The target is a DUF2188 domain-containing protein from a Candidatus Competibacteraceae bacterium, possibly a single domain of it, with this sequence: MKTFEQQYPNLTAWIRMYDGWIAIGRDEMSHSLVRVLSPGGLVWESRKTYKSIDDALADADRAVAAEVATY

The site is largely helical, with some loop residues, and the binder is a nanobody that starts as: QVQLVESGGGLVQAGGSLRLSCAASGFTERILVNAWYRQAPGKEREWVAAIRTKRAKTKYADSVKGRFTISRDNAKNTVYLQMNSLKPEDTAVYYCYVNATDVYWGQGTQVTVSA

Folding the sequences together gives this model.
């Protein structure tokens, strides 16, 4: 069984090294299941229906990988 | 073909110093983050220190701040962990970690700090 850090290395780096955070869950203001955020605002948000929260986090992990590769 | 080669571990008395090295080769994607983790017997592997390869931004676990320093030699593609003021509770296997989109781990090097 992989830990969160092993399964989602780019989300881990986002939080630890890039001063970012992740929001999970919908509310009145946010209809996406997962959002990737920075002090500069929203970087990415989920746009699909997922069979599991793990699938949504994997999608977010790929999005962060693409984002930080440009930095 | 990716290879991480760790070195520098050993036995040292409390208060002493060690310098760990991790030489990386065979990567086709850019290394974004280097880090060190450690695992003491019967405990979970825990993060110790990390460095972003661009801009050399560093972060440390609270337990090692002020005593450990992570650094990187970009020309040699090698990351270091300078460990000063070592304590018996620093005894662990230390693992090199590389994030280059995917995650890669070294095989570990033993650090033993005697009282």
């Amino acid at each position: 069984m992989k830990t969160f850090e092993q399964q989602y290395p780019n989300l881990t780096a986002w939080i630890r090294m890039y001063d970012g955070w992740i929001a999970i869950g919908r509310d009145e203001m946010s209809h996406s299941l997962v959002r990737v955020l920075s002090p500069g605002g929203l970087v990415w948000e989920s746009r699909k229906t997922y069979k599991s929260i793990d699938d949504a986090l994997a999608d977010a992990d790929r999005a962060v990988a693409a984002e930080v590769a440009t930095y | 073909q990716v290879q991480l080669v760790e070195s520098g571990g050993g036995l040292v008395q409390a208060g002493g110093s060690l310098r760990l090295s991790c030489a990386a080769s065979g990567f086709t994607e850019r290394i974004l983050v280097n880090a060190w983790y450690r695992q003491a017997p019967g405990k979970e592997r825990e993060w110790v220190a990390a460095i972003r390869t661009k801009r050399a931004k560093t972060k440390y676990a609270d337990s090692v701040k002020g005593r450990f320093t992570i650094s990187r030699d970009n020309a040699k593609n090698t990351v270091y962990l300078q460990m000063n003021s070592l304590k018996p509770e620093d005894t662990a296997v230390y693992y090199c970690y590389v994030n280059a989109t995917d995650v890669y781990w070294g095989q570990g090097t033993q650090v033993t700090v005697s009282a």

The target's helices present E5, P9, N10, A13, R16, M17, V68 and A69, and its loops add Y18, D19 and Y71. All structures and effects on binding described here come from computation, not from measurement.

In the starting model, binder residues V33, A50, R52 and K59 gather around target M17, while K57 and K59 form salt bridges with target D19. The binder's CDR3 lies against target P9 and N10, and its framework residues Y37 and W47 cover target E5 and R16. Each round edits the incumbent, the best design so far, and is judged against it.

Round 1 makes the edit V33M in CDR1, and predicted affinity is lower. The valine rests against target M17, whereas the methionine variant cannot be placed on the target with confidence. A longer side chain may not fit here, though there are no new contacts to confirm it.

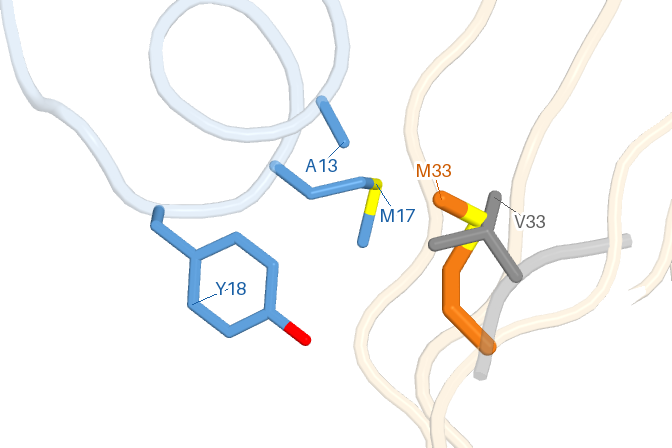
V33M beside target A13, M17 and Y18, with the old side chain in gray, the new one in orange and target residues in blue. Dashes in these pictures mark polar contacts in a single prediction; the text follows the consensus of the predictions, so the two can differ.

Round 2 tries K57D in CDR2, which is predicted to be deleterious. The lysine pairs with target D19, and the variant has no reliable binding geometry. Reversing the charge probably turns an attraction into repulsion between carboxylates.

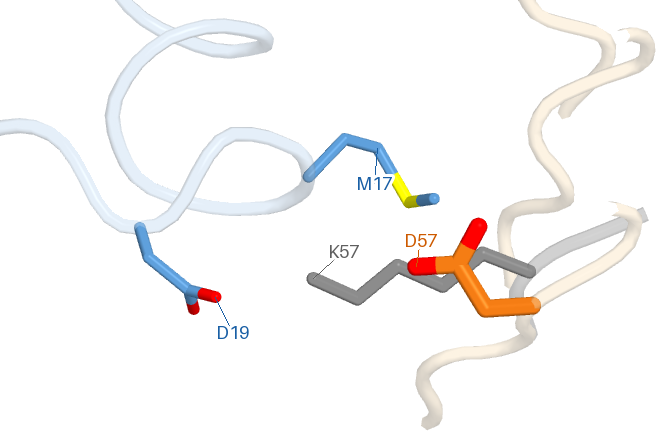
K57D with target M17 and D19.

In round 3, R52K in CDR2 lowers predicted affinity. The arginine lies against target M17 and Y18; with lysine, the modelled complex is uncertain. Since the charge is preserved, arginine's reach or its flat guanidinium group may be what matters.

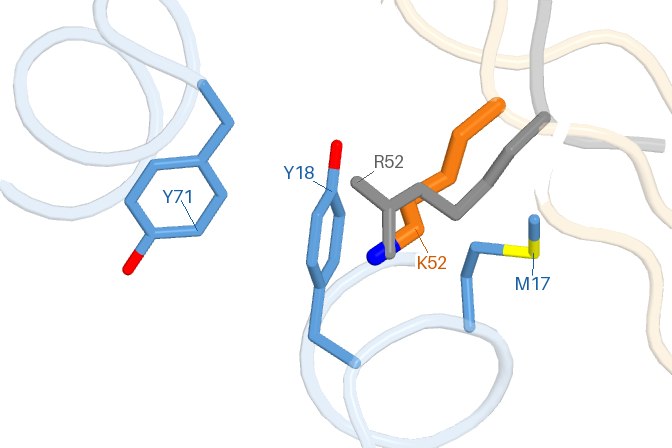
R52K near target M17, Y18 and Y71.

Round 4 combines V33A with I51K, and the pair is predicted to be deleterious, so the starting design remains the incumbent. Binder V33 sits against target M17, which I51 only grazes, and the variant yields no trustworthy placement. Alanine may leave a gap, or lysine may disturb CDR2, but the effects cannot be separated.

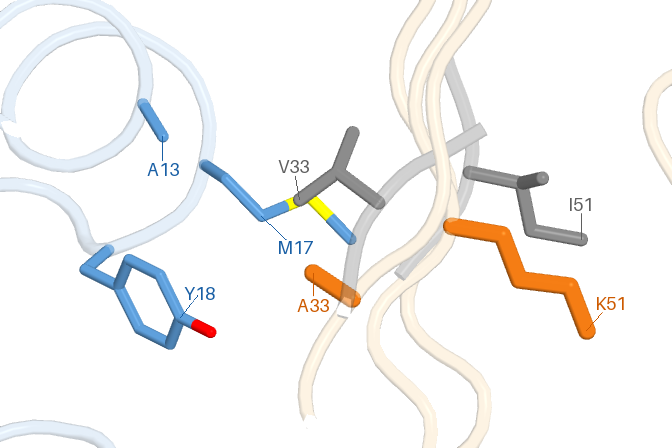
V33A and I51K with target A13, M17 and Y18.

Round 5 introduces N99L in CDR3, and predicted affinity is higher. The asparagine's hydrogen bond to the backbone of target P9 gives way to leucine packing against that proline. A nonpolar partner seems to suit the proline ring, and it costs less to remove from water than an amide. The gain comes even though binder K59 loses its salt bridge to target D19. N99L is carried forward.

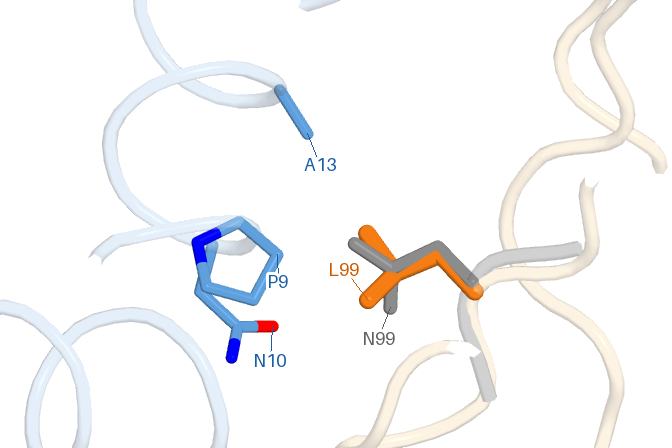
N99L beside target P9, N10 and A13.

L32F in CDR1, the edit in round 6, is predicted to be neutral. Leucine skims target Y18 and V68, while phenylalanine settles against target A69. The added contact brings no evident advantage, and the incumbent keeps leucine.

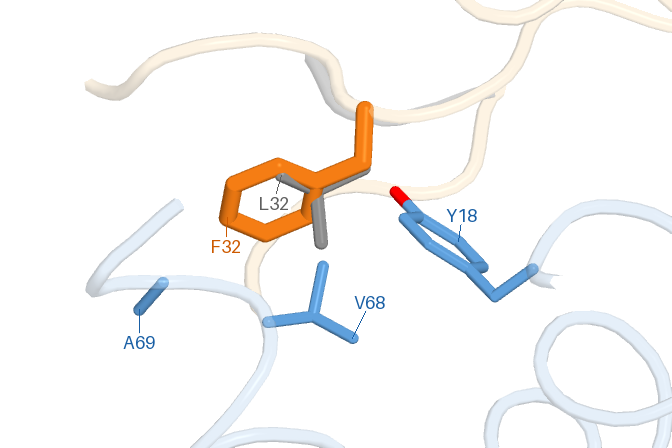
L32F with target Y18, V68 and A69.

Round 7 tests V103S in CDR3, which is predicted to be beneficial and joins the incumbent. Valine presses on target P9, whereas serine hardly reaches it, so the contacts do not explain the gain. Possibly a small polar residue is easier to accommodate now that binder L99 covers the proline.

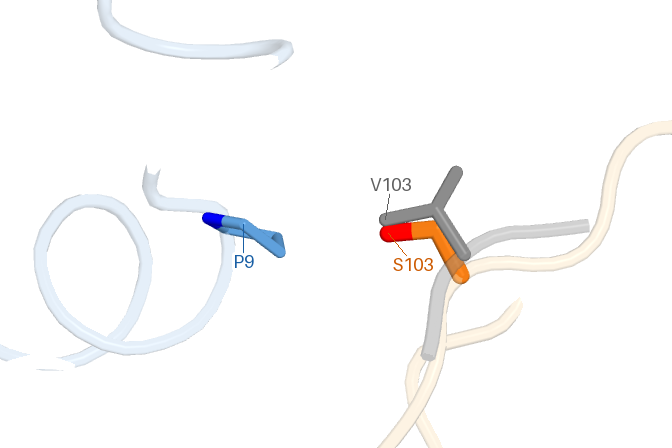
V103S next to target P9.

In round 8, the framework edit K59R leaves predicted affinity about the same. Arginine retains the lysine's contact with target M17 and adds a hydrogen bond to the target's R16 backbone and a salt bridge to its D19. The cost of desolvating and ordering these groups may cancel their benefit. The edit is not kept.

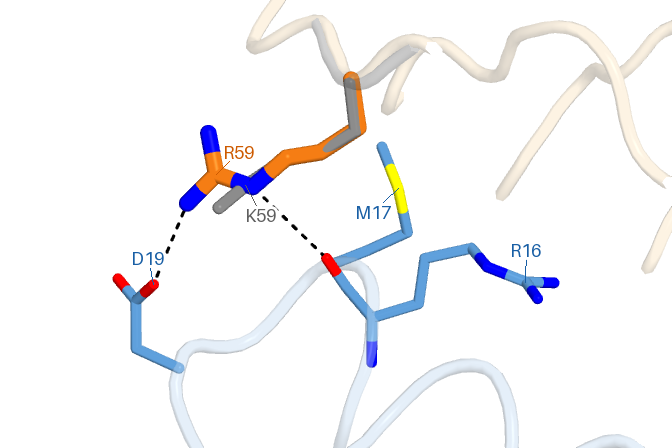
K59R with target R16, M17 and D19.

Round 9 pairs L32M with T101G, and predicted affinity is higher. Binder M32 lies against target V68 and A69, where leucine made only glancing contact with Y18 and V68. In CDR3, G101 preserves the threonine's backbone hydrogen bond to target N10. Flexible methionine may follow the nonpolar surface better, and glycine may relax the loop, but neither can be credited alone. Both enter the incumbent.

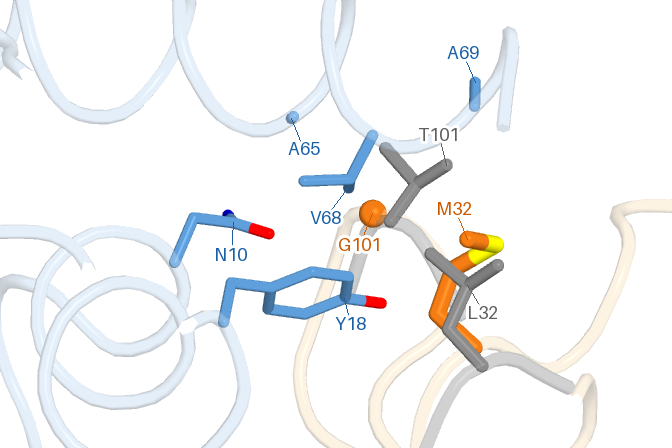
L32M and T101G with target N10, Y18, A65, V68 and A69.

Round 10 repeats K59R on this new incumbent, and it is again predicted to be neutral. As before, arginine adds bonds to the target's R16 backbone and D19 while staying against M17. In both backgrounds, extra polar contacts fail to improve the prediction, and lysine stays.

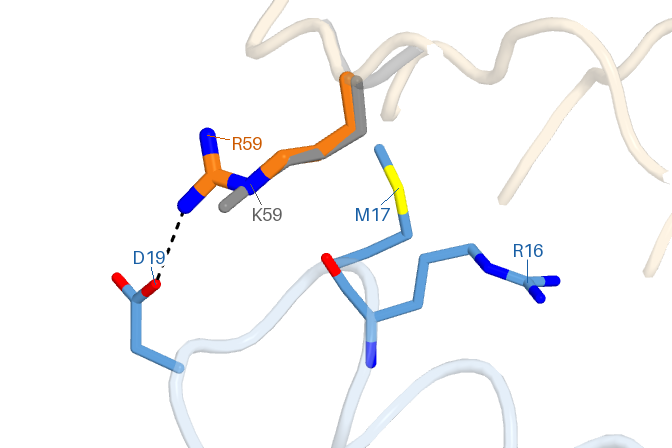
K59R in the updated design, beside target R16, M17 and D19.

Round 11 makes M32H and K57L together, and predicted affinity is much lower. Histidine still meets target V68 and A69, but leucine gives up the salt bridge to target D19 and merely brushes M17. Losing that charge pair is a plausible cause, consistent with K57D, although a polar histidine on a nonpolar patch could also contribute.

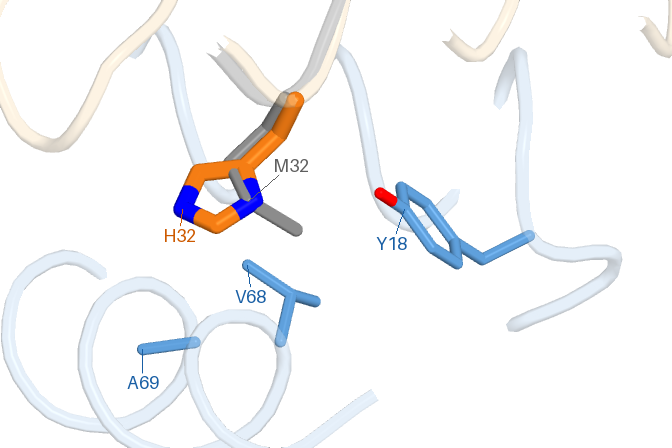
M32H near target Y18, V68 and A69.

Round 12 brings A50T in CDR2, predicted to be strongly deleterious. Both alanine and threonine contact target M17, but binder M32 loses its hold on target A69. The larger, branched side chain may wedge the proteins slightly apart, with consequences elsewhere in the interface.

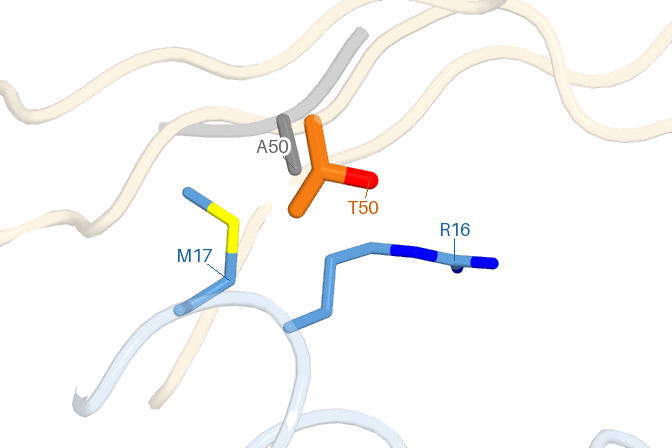
A50T beside target R16 and M17.

With T58R in CDR2, round 13 leaves predicted affinity essentially unchanged. Threonine is at the fringe of target M17, and arginine finds no lasting partner, suggesting that this side chain contributes little. The incumbent stands.

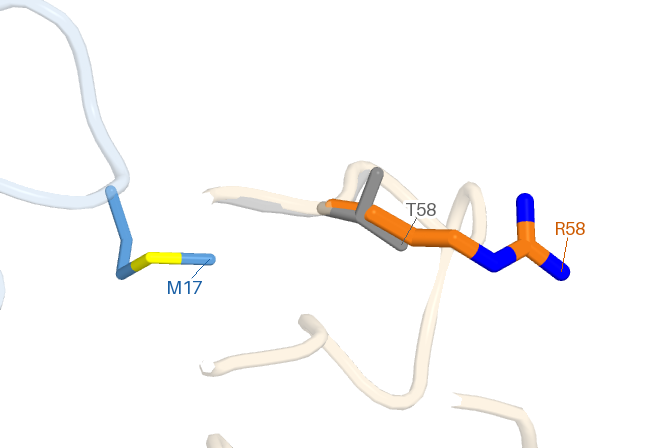
T58R with target M17.

Round 14 tries D102R in CDR3, and predicted affinity is far lower. The aspartate has no persistent contact with the target, and the variant cannot be positioned reliably, so contacts offer no explanation. The charge reversal might alter the shape of CDR3 or its electrostatic surroundings.

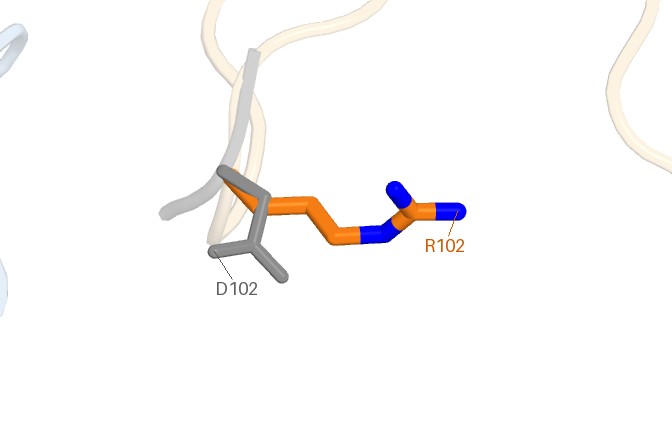
D102R laid onto the incumbent's pose, with no target residue close enough to be drawn.

In round 15, Y97M in CDR3 is predicted to be neutral and is not retained. The tyrosine's faint contact with target P9 disappears with methionine. Elsewhere, binder S103 closes onto target P9 while binder V33 loses its packing with target M17, changes that may offset each other.

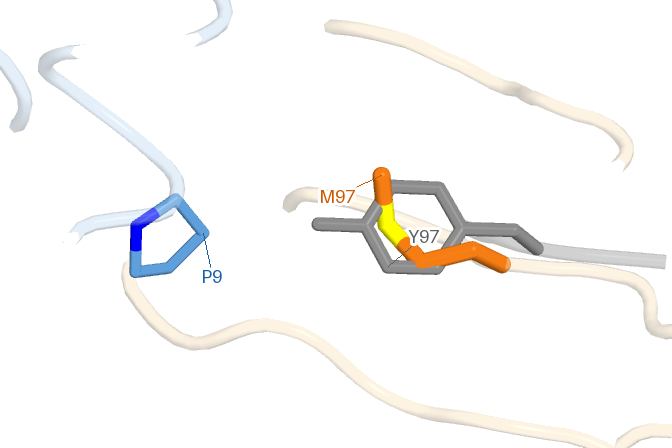
Y97M near target P9.

Round 16 makes K54S in CDR2, with about the same predicted affinity. Lysine lies along target Y71 and hydrogen-bonds to its backbone, while serine makes no stable contact. Those interactions at the end of the target chain apparently add little net benefit. The incumbent keeps K54.

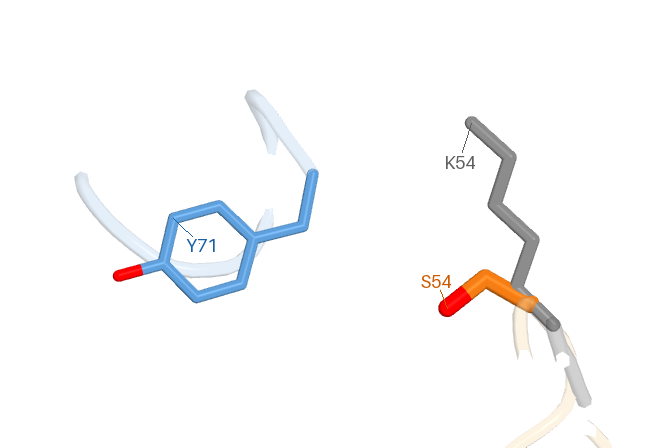
K54S beside target Y71.

The best design overall is the incumbent from round 9, carrying L32M, N99L, T101G and V103S. Its predicted affinity is much higher than that of the start, though its interface is modelled with only moderate confidence. Its sequence is: QVQLVESGGGLVQAGGSLRLSCAASGFTERIMVNAWYRQAPGKEREWVAAIRTKRAKTKYADSVKGRFTISRDNAKNTVYLQMNSLKPEDTAVYYCYVLAGDSYWGQGTQVTVSA

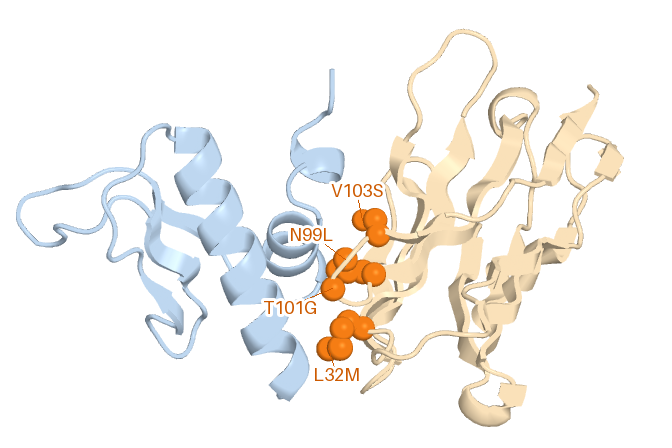
The final complex, with the target in pale blue, the binder in pale orange and side chains that differ from the start as orange spheres.

Against this target, the predictions favor a close fit around M17, supplied by binder V33, A50, R52 and K59. They prefer valine to methionine at 33, a small alanine at 50 and arginine over lysine at 52, along with a positive K57 facing target D19. Binder Y37 hydrogen-bonds to target E5 and W47 rests on target R16 in the final model, but neither is tested by an edit.

Around that center, the predictions favor nonpolar leucine at binder position 99 against target P9 and N10, with a small polar serine at 103. Methionine at 32, against target V68 and A69, and glycine at 101, whose backbone bonds to target N10, are supported only as a pair. Binder positions 54, 58, 59 and 97 tolerate the edits tried without gaining from them.

The predictions argue against adding bulk at binder positions 33 or 50, removing the positive charge at 57, or replacing D102 with arginine. They also show that an extra modelled hydrogen bond or salt bridge is not, by itself, a reason to keep an edit.